Q: Which surface of the target does the binder cover?

A: The antibody Fv lies across a largely helical face of a DUF86 domain-containing protein from Sphingomonadales, and over a neighbouring loop. All structures and binding outcomes here come from computation rather than measurement.

Q: The target sequence is: MSTEREALRLHDIVENIERIESYLAGYDFAAFERDGKTIDAVERCLQRITEAAIKIGAERMAEISPRTPADAVRGLGNRLRHEYDMLDLPTLWRTARESLPDLREDCLKALG

The starting Fv is: VH: EVQLVQSGAEVKKPGASVKVSCKASGYTFTSYQTYWVRQAPGQGLEWIGEIANNNGKTNFNEKFKSRATLTVDTSTSTAYLELSSLRSEDTAVYYCARDGTTDYWGQGTLVTVSS VL: DIQMTQSPSSLSASVGDRVTITCKASQNILGLLAWFQQKPGKAPKGLIRSGNTLQSGVPSRFSGSGSGTDFTLTISSLQPEDFATYYCQQRMSIPFTFGQGTKVEIK

Here is the predicted structure of the unmutated complex.
């Protein structure tokens, strides 16, 4: 993947993380669990993040963000695409609240 | 490295207000939330509230909601806790913290409320 | 509010011992539990998130387990630097309450 195409995918990741942060501001898990509209919005943003990380590739993502390996992100994205009726809301919430802020920072560092 | 550096100790009279600062460095401030915890002498930890650093949206422990104000200044990467109508039971060390996959904490600010 | 109850309140142990601390929530918290270590005069330090996930820089002798309402922090081989007070915290529902703490003393 060219440096220019990688930068586009990193920007996609950052922008969708920022959307999730905006959506979840002021939430706890109990409020999130009851808000199907916000769940759907977060889920969609995670799908976009996962798609961008897959296009960058697992080896390169492990270099960019070793604390959020691409395999883990890719596995979550596959579950979201194939098993919508079987959502694991605690895992979705933990990914969004605990992992994505670090991923955003690592992607920004890679962008320079 | 991630650091949160808090303002110095304060001595206050009952009924006054205090404002504690928490200056963040070593990370993108607007990517994270800042939360506040206090610890009275010899006692456990009590969660006060949190603020989203990107837009100022807050959540509070109901116990503090009427007296606590949380703010951020993104231009200086600094979070603030203001607690008004102080009482002697507000004597505590006040901590700021950043969440994420790793929690990072400020060094604490002792606020003493005495007549 | 979700109440968090730790057991024991304190314990004494020798270097090399296996130490377990339990934390019970008043309702199901779906694994949204953190563990913290606090040494005297210092800020707390994060150990575990999400019930069982080690935070960065935490030694592998620390582990978390449990689900639902019952959670355990384990130190597999106690070291001199592990003398501290340990707190659990639920992160499911505001206010994000802590347990009362467990003081670990080295014999």
């Amino acid at each position: 993947m060219s440096t220019e195409r990688e930068a586009l995918r990193l920007h996609d990741i950052v922008e969708n993380i920022e959307r999730i942060e905006s959506y979840l501001a002021g939430y706890d898990f109990a409020a999130f669990e009851r808000d199907g509209k916000t769940i759907d919005a977060v889920e969609r943003c995670l799908q976009r993040i996962t798609e961008a990380a897959i296009k960058i590739g697992a080896e390169r993502m492990a270099e960019i963000s070793p604390r959020t390996p691409a395999d883990a992100v890719r596995g979550l994205g596959n579950r979201l695409r194939h098993e919508y009726d079987m959502l694991d809301l605690p895992t979705l919430w933990r990914t969004a609240r605990e992992s994505l802020p670090d991923l955003r920072e690592d992607c920004l560092k890679a962008l320079g | 490295e991630v650091q949160l550096v808090q303002s110095g100790a304060e001595v206050k009279k009952p009924g006054a207000s205090v404002k504690v600062s928490c200056k963040a460095s070593g990370y993108t401030f607007t990517s994270y939330q800042t939360y506040w915890v206090r610890q009275a002498p010899g006692q456990g930890l009590e969660w006060i509230g949190e603020i989203a650093n990107n837009n100022g949206k807050t959540n509070f422990n109901e116990k503090f909601k009427s007296r606590a104000t949380l703010t951020v200044d993104t231009s200086t990467s600094t979070a603030y806790l203001e607690l008004s109508s102080l009482r002697s039971e507000d004597t505590a060390v006040y901590y700021c913290a950043r969440d994420g996959t790793t929690d990072y904490w400020g060094q604490g600010t002792l606020v003493t409320v005495s007549s | 509010d979700i109440q968090m109850t730790q057991s024991p309140s304190s314990l004494s142990a020798s270097v090399g011992d296996r130490v377990t601390i339990t934390c019970k929530a008043s309702q199901n918290i779906l694994g949204l539990l953190a563990w913290f270590q606090q040494k005297p005069g210092k800020a707390p330090k994060g150990l575990i998130r999400s019930g069982n996930t080690l935070q960065s820089g935490v030694p592998s002798r620390f582990s978390g387990s449990g689900s639902g309402t019952d959670f355990t922090l384990t130190i597999s081989s106690l070291q001199p630097e592990d003398f501290a007070t340990y707190y659990c915290q639920q992160r499911m529902s505001i206010p994000f309450t802590f347990g009362q703490g467990t003081k670990v003393e080295i014999k």

Numbering is sequential along each chain. Where does the Fv sit?

A: The heavy chain reaches target A25, G26 and the stretch from R97 to E105. The light chain covers target D28 to A30, P90, W93, R94 and E98.

Q: Heavy-chain T101, in CDR-H3, hydrogen-bonds to the target's E98 backbone and D102, and lies against S99. Would T101->K strengthen the predicted grip?

A: Yes, greatly, and this design becomes the incumbent. The lysine rests against target E98, but the threonine's hydrogen bonds vanish, as does the salt bridge from heavy-chain R98 to target D102. Positive charge may suit this acidic patch, though the contacts alone don't explain the gain.

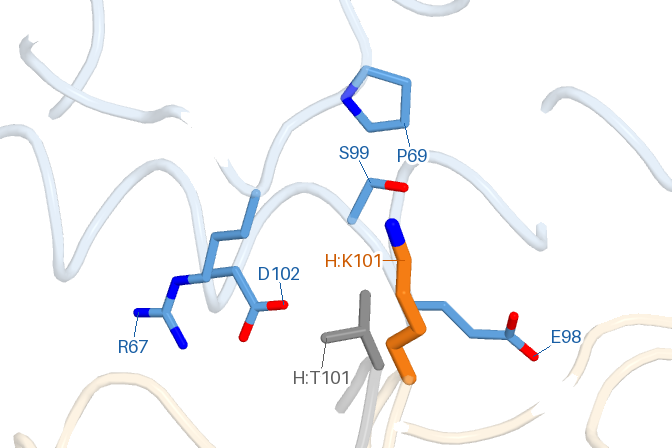
Heavy-chain T101->K near target E98, S99 and D102, with the old side chain gray, the new one orange and target residues blue. These views use one predicted model apiece and draw its polar contacts as dashes; some don't hold up in repeat predictions, and the text doesn't count them.

Q: Heavy-chain N54, in CDR-H2, hydrogen-bonds to target E21. Does N54->R push predicted affinity up or down?

A: Far down, so the incumbent stays. The Fv adopts a different pose, with the arginine forming a salt bridge to target E43 and touching D85, L87 and L89. The long side chain may fit poorly at the original site.

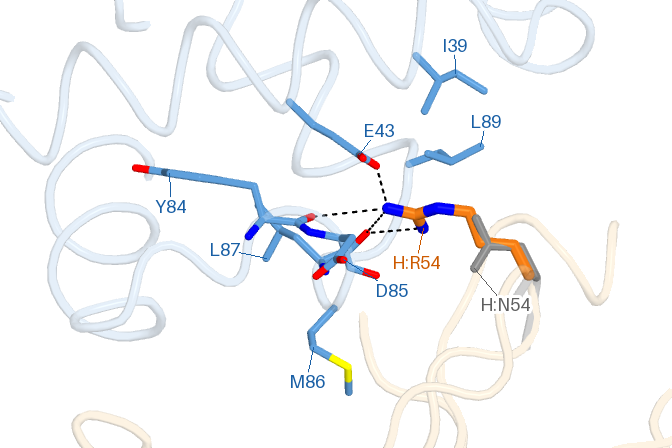
Heavy-chain N54->R near target E43, D85, L87 and L89, with the old binder laid onto the new pose.

Q: Heavy-chain S31 hydrogen-bonds to target R104, heavy-chain R98 grazes target D102, and light-chain S93 brushes target D28 and A30. Is heavy-chain S31->W/R98->V with light-chain S93->K likely to be stickier?

A: No, it is predicted to be far less sticky and is dropped. No reliable pose emerges. Tryptophan could crowd the serine's site, but any of the replacements might be responsible.

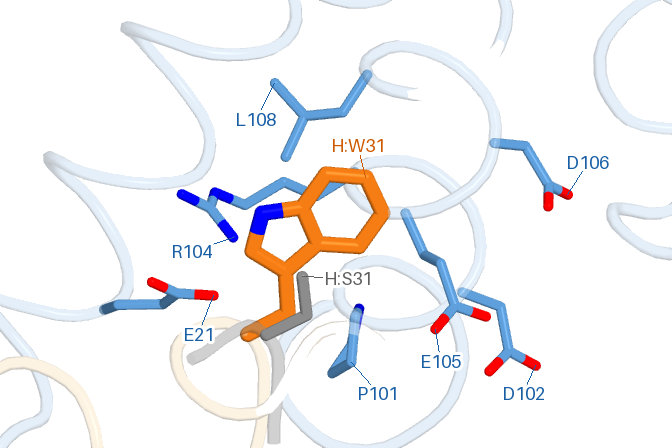
Heavy-chain S31->W near target P101, R104 and E105, with the variant laid onto the earlier pose.

Q: Heavy-chain N53 and light-chain G31 have no lasting target contact, while light-chain F96 lies against target D28. Does heavy-chain N53->P with light-chain G31->D/F96->Y hold on as well as the incumbent?

A: Yes, and better in the prediction, so all these replacements carry forward. Light-chain D31 forms a salt bridge with target R94, and Y96 stays against target D28. Heavy-chain P53 makes no steady contact, and light-chain L32 loses touch with target W93. The new charge pair is a plausible cause, though proline could also stiffen CDR-H2, and neither is isolated.

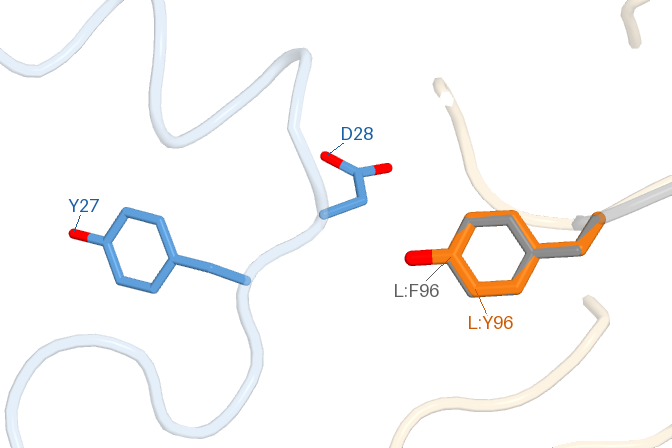
Light-chain F96->Y beside target Y27 and D28.

Q: Heavy-chain K57 rests on target A25 and G26. Rank K57->R against the incumbent: which binds more strongly?

A: They look equivalent in the model, and lysine stays. Arginine keeps only the contact with target A25. Either long, basic side chain seems able to lie along this uncharged stretch of loop.

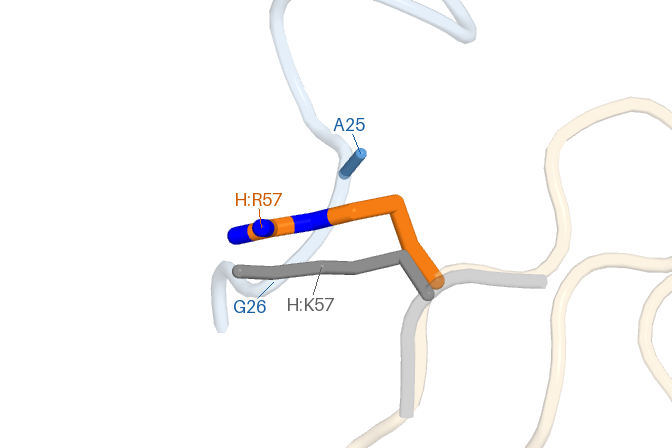
Heavy-chain K57->R beside target A25 and G26.

Q: Light-chain I94, in CDR-L3, leans on target D28 and hydrogen-bonds to it through its own backbone. Would I94->V strengthen the grip?

A: No, predicted binding stays roughly level, and isoleucine remains. Valine preserves both interactions, suggesting the extra carbon matters little. At target G26, heavy-chain N59 gains a hydrogen bond while heavy-chain K57 loses contact.

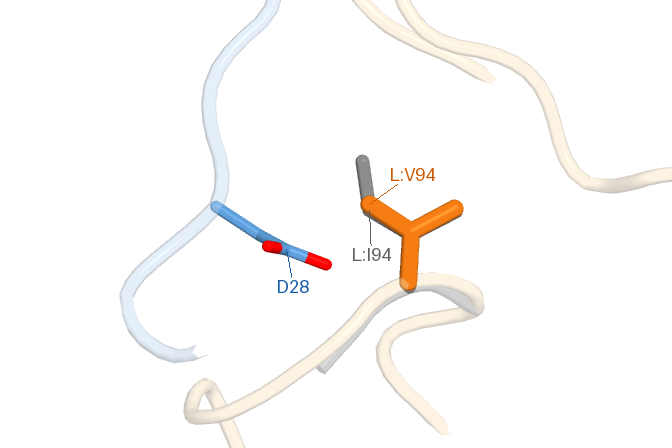
Light-chain I94->V beside target D28.

Q: Light-chain L32, in CDR-L1, sits against target F29. Does L32->Y move affinity up or down?

A: Down, by the prediction, so leucine stays. Tyrosine touches target F29, P90 and W93 and hydrogen-bonds to the P90 backbone. Heavy-chain E50 gains a salt bridge to target R97, while heavy-chain K101 leaves target E98. The ring may nudge the Fv out of place, but the added contacts don't explain the decline.

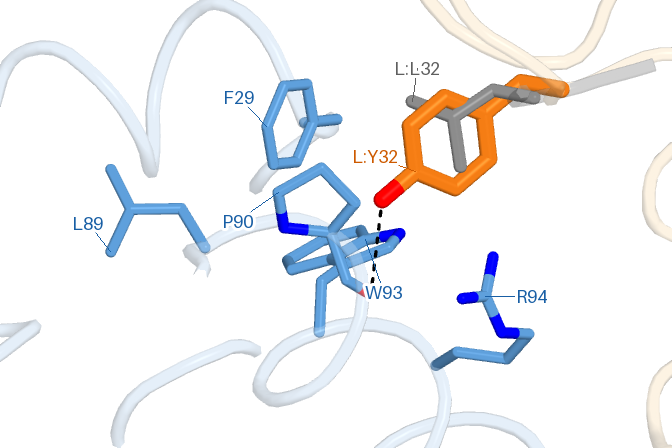
Light-chain L32->Y among target F29, P90 and W93.

Q: Heavy-chain N55 skims target E21, S22 and A25. Light-chain D31 and framework R49 form salt bridges with target R94 and E98, respectively. Is heavy-chain N55->V with light-chain D31->F/R49->Y likely to be stickier?

A: No, the model makes it far less sticky, and the incumbent stands. Valine meets target S22, phenylalanine P90 and tyrosine E98, while heavy-chain Y32 stops pressing on target E105. Both salt bridges are gone, and aromatic contact probably cannot make up for them, though each replacement's share is unknown.

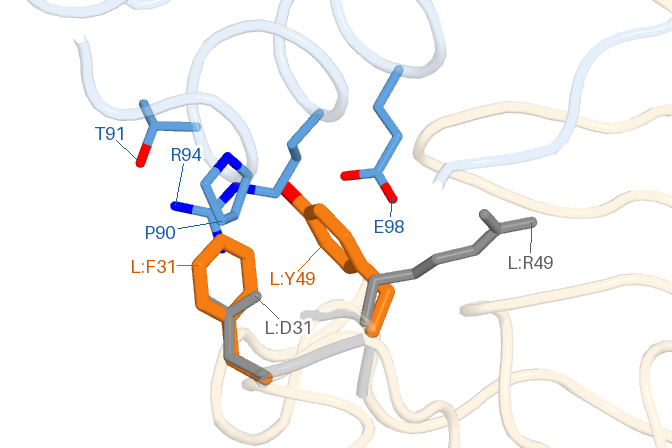
Light-chain D31->F/R49->Y near target P90, R94 and E98.

Q: In heavy-chain CDR-H1, T28 hydrogen-bonds to target E105, T30 grazes target R104, and S31 hydrogen-bonds to that arginine. Does T28->K/T30->Q/S31->V hold on as well?

A: Yes, about as well in the prediction, leaving the incumbent unchanged. Lysine keeps a backbone hydrogen bond to target E105 and reaches L108. Glutamine's backbone bonds to target R104, and valine nestles against P101, R104 and E105. These contacts may offset the lost side-chain hydrogen bonds.

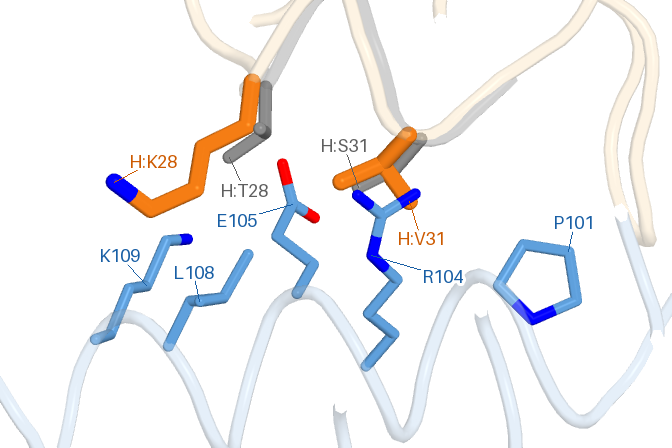
Heavy-chain T28->K/S31->V near target P101, R104, E105 and L108.

Q: Heavy-chain Y27 brushes target E105, light-chain D31 pairs with target R94, and light-chain L32 touches target F29. Which binds more strongly, the incumbent or heavy-chain Y27->L with light-chain D31->Q/L32->V?

A: The incumbent, by a wide predicted margin, so it stays. The variant cannot be placed with confidence. Glutamine lacks the charge for a salt bridge and valine has less reach than leucine, but these explanations remain guesses.

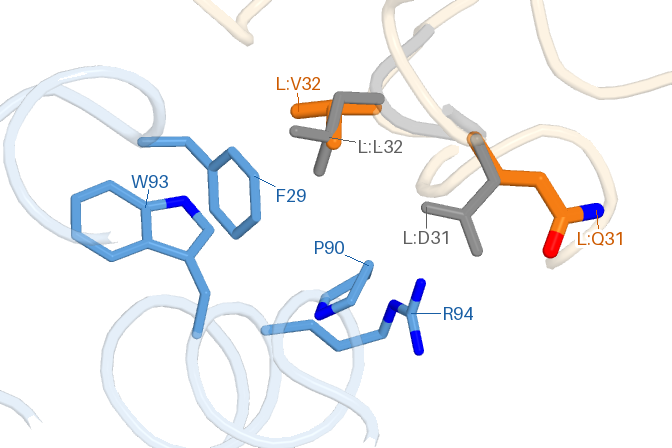
Light-chain D31->Q/L32->V near target F29 and R94, with the variant laid onto the earlier pose.

Q: Heavy-chain Q33 hydrogen-bonds to target R97. Would Q33->Y strengthen the grip?

A: No, the predicted grip weakens sharply, and glutamine stays. No dependable pose is found. Since this is the only replacement, the position looks sensitive: a rigid ring may not fit where a flexible amide reaches the arginine.

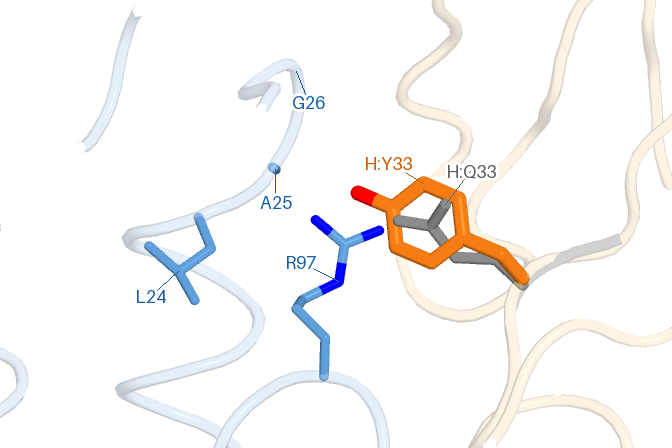
Heavy-chain Q33->Y near target A25, G26 and R97, with the variant laid onto the earlier pose.

Q: Light-chain I94 still lies against target D28, bonded through its backbone. Does I94->T send affinity up or down?

A: Neither, the prediction suggests, so it is not kept. Threonine retains those contacts and adds a side-chain hydrogen bond to target D28. Heavy-chain N59 gains one to target G26, while heavy-chain N54 loses its bond to target E21. As with valine, the backbone interaction may matter more than the choice among these branched side chains.

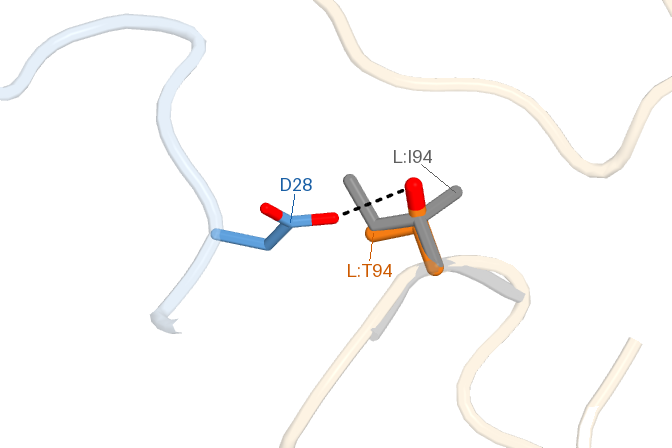
Light-chain I94->T beside target D28.

Q: Heavy-chain K57 touches target A25 and G26, light-chain L30 target F29 and P90, and light-chain Y96 target D28. Is heavy-chain K57->E with light-chain L30->N/Y96->F likely to be stickier?

A: No, it is predicted to be less sticky and is set aside. Glutamate keeps only target A25, asparagine keeps only P90, and phenylalanine still meets D28. Losing hydrophobic cover on target F29 could hurt, as could placing an acid near this acidic loop or removing the tyrosine hydroxyl.

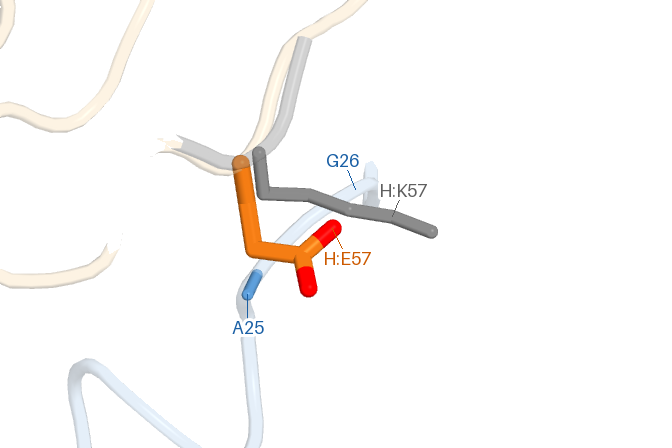
Heavy-chain K57->E beside target A25 and G26.

Q: Heavy-chain S31 bonds to target R104, and heavy-chain G100 skims target R97 and E98. Light-chain M92 rests on target F29 and makes backbone hydrogen bonds with F29 and A30. Does heavy-chain S31->V/G100->H with light-chain M92->R hold on as well?

A: No, it holds less well in the model, and the incumbent remains. Valine touches target P101 and histidine hydrogen-bonds to D102. Arginine keeps the backbone bonds, trading side-chain contact with target F29 for a salt bridge to E33. Heavy-chain K57 also leaves target G26. Valine was tolerated in another combination, so suspicion leans toward the other replacements, perhaps because CDR-H3 needs glycine's flexibility.

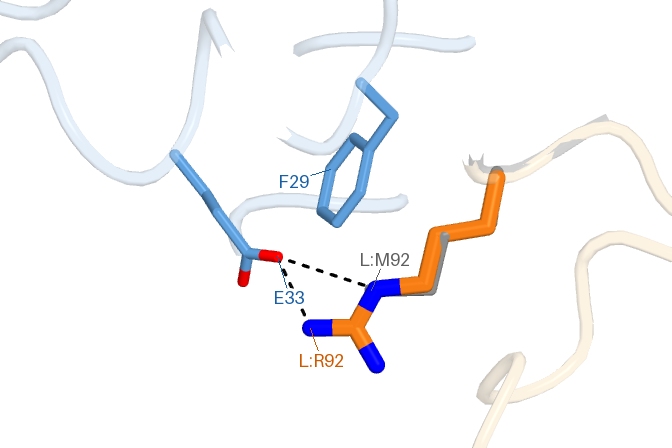
Light-chain M92->R near target F29 and E33.

Q: In light-chain CDR-L3, M92 engages target F29 and A30, while I94 and Y96 lie against target D28. How does M92->F/I94->R/Y96->R rank against the incumbent?

A: The incumbent is predicted to bind more strongly and is retained. The backbone bonds survive, phenylalanine covers target F29 and A30, and light-chain R94 forms a salt bridge with target D28. However, light-chain R96 only grazes the loop, and heavy-chain K101 loses target E98. The new charge pair may not repay the loss of tyrosine's contact.

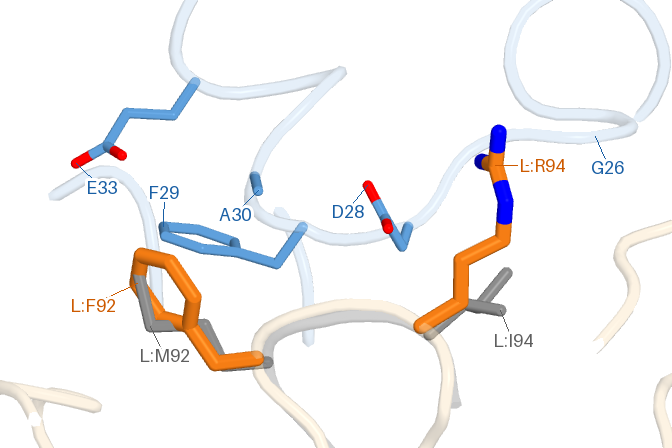
Light-chain M92->F/I94->R near target D28, F29 and A30.

Q: Heavy-chain N55 skims target E21, S22 and A25, heavy-chain K101 rests on target E98, and light-chain M92 engages target F29 and A30. Would heavy-chain N55->T/K101->S with light-chain M92->A strengthen the grip?

A: No, predicted binding hardly moves, so the incumbent stays. Threonine brushes target A25, and serine hydrogen-bonds to D102 and the E98 backbone. Alanine keeps the backbone bonds to target F29 and A30 without the side-chain contact. Neither lysine's charge nor methionine's bulk seems essential in this combination, though gains and losses could cancel.

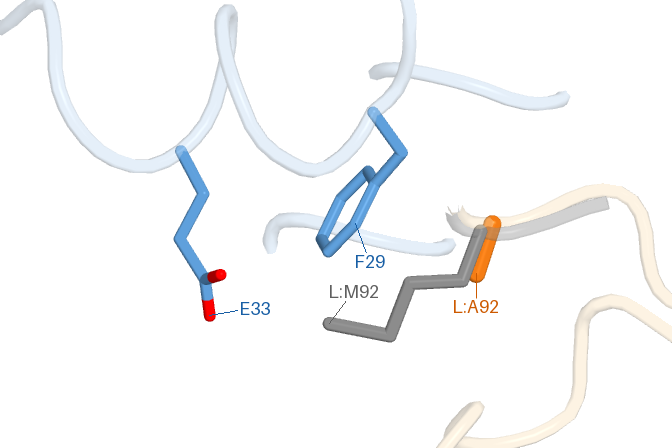
Light-chain M92->A near target F29 and E33.

Q: Which design comes out best overall?

A: The one carrying heavy-chain N53->P/T101->K and light-chain G31->D/F96->Y. It has a confidently modelled interface and is predicted to bind far better than the start.

Its sequence is: VH: EVQLVQSGAEVKKPGASVKVSCKASGYTFTSYQTYWVRQAPGQGLEWIGEIAPNNGKTNFNEKFKSRATLTVDTSTSTAYLELSSLRSEDTAVYYCARDGKTDYWGQGTLVTVSS VL: DIQMTQSPSSLSASVGDRVTITCKASQNILDLLAWFQQKPGKAPKGLIRSGNTLQSGVPSRFSGSGSGTDFTLTISSLQPEDFATYYCQQRMSIPYTFGQGTKVEIK

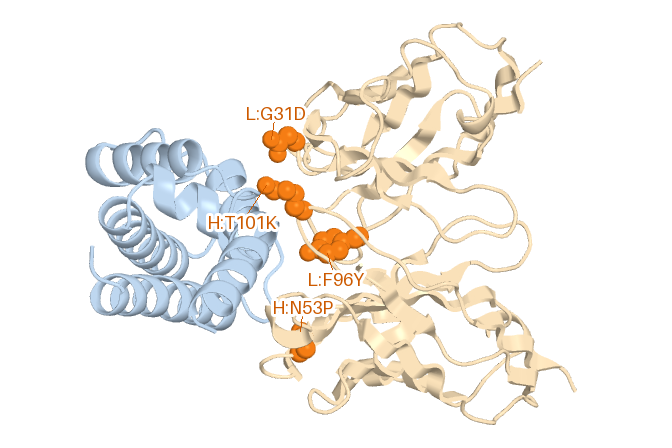
The final complex, with the target pale blue, the binder pale orange and side chains that differ from the start as orange spheres.

Q: What does this target want from a binder?

A: The predictions favor complementary charges along the helix bearing target R94 and E98, met by light-chain D31 and R49. At heavy-chain 101, lysine clearly beats threonine, although serine serves in one combination. Heavy-chain Q33 and N54 offer amides to target R97 and E21, and heavy-chain Y32 hydrogen-bonds to target D102 and E105.

Around target F29, the predictions favor leucines at light-chain 30 and 32. Light-chain 92 and 94 hold the target's D28 to A30 stretch through backbone hydrogen bonds, with isoleucine, valine or threonine accepted at 94 and Y96 alongside. Heavy-chain 57 takes lysine or arginine.

They disfavor tyrosine at heavy-chain 33 or light-chain 32, arginine at heavy-chain 54, and combinations that remove the light-chain salt bridges. Extra contacts alone do not reliably improve predicted binding on this surface.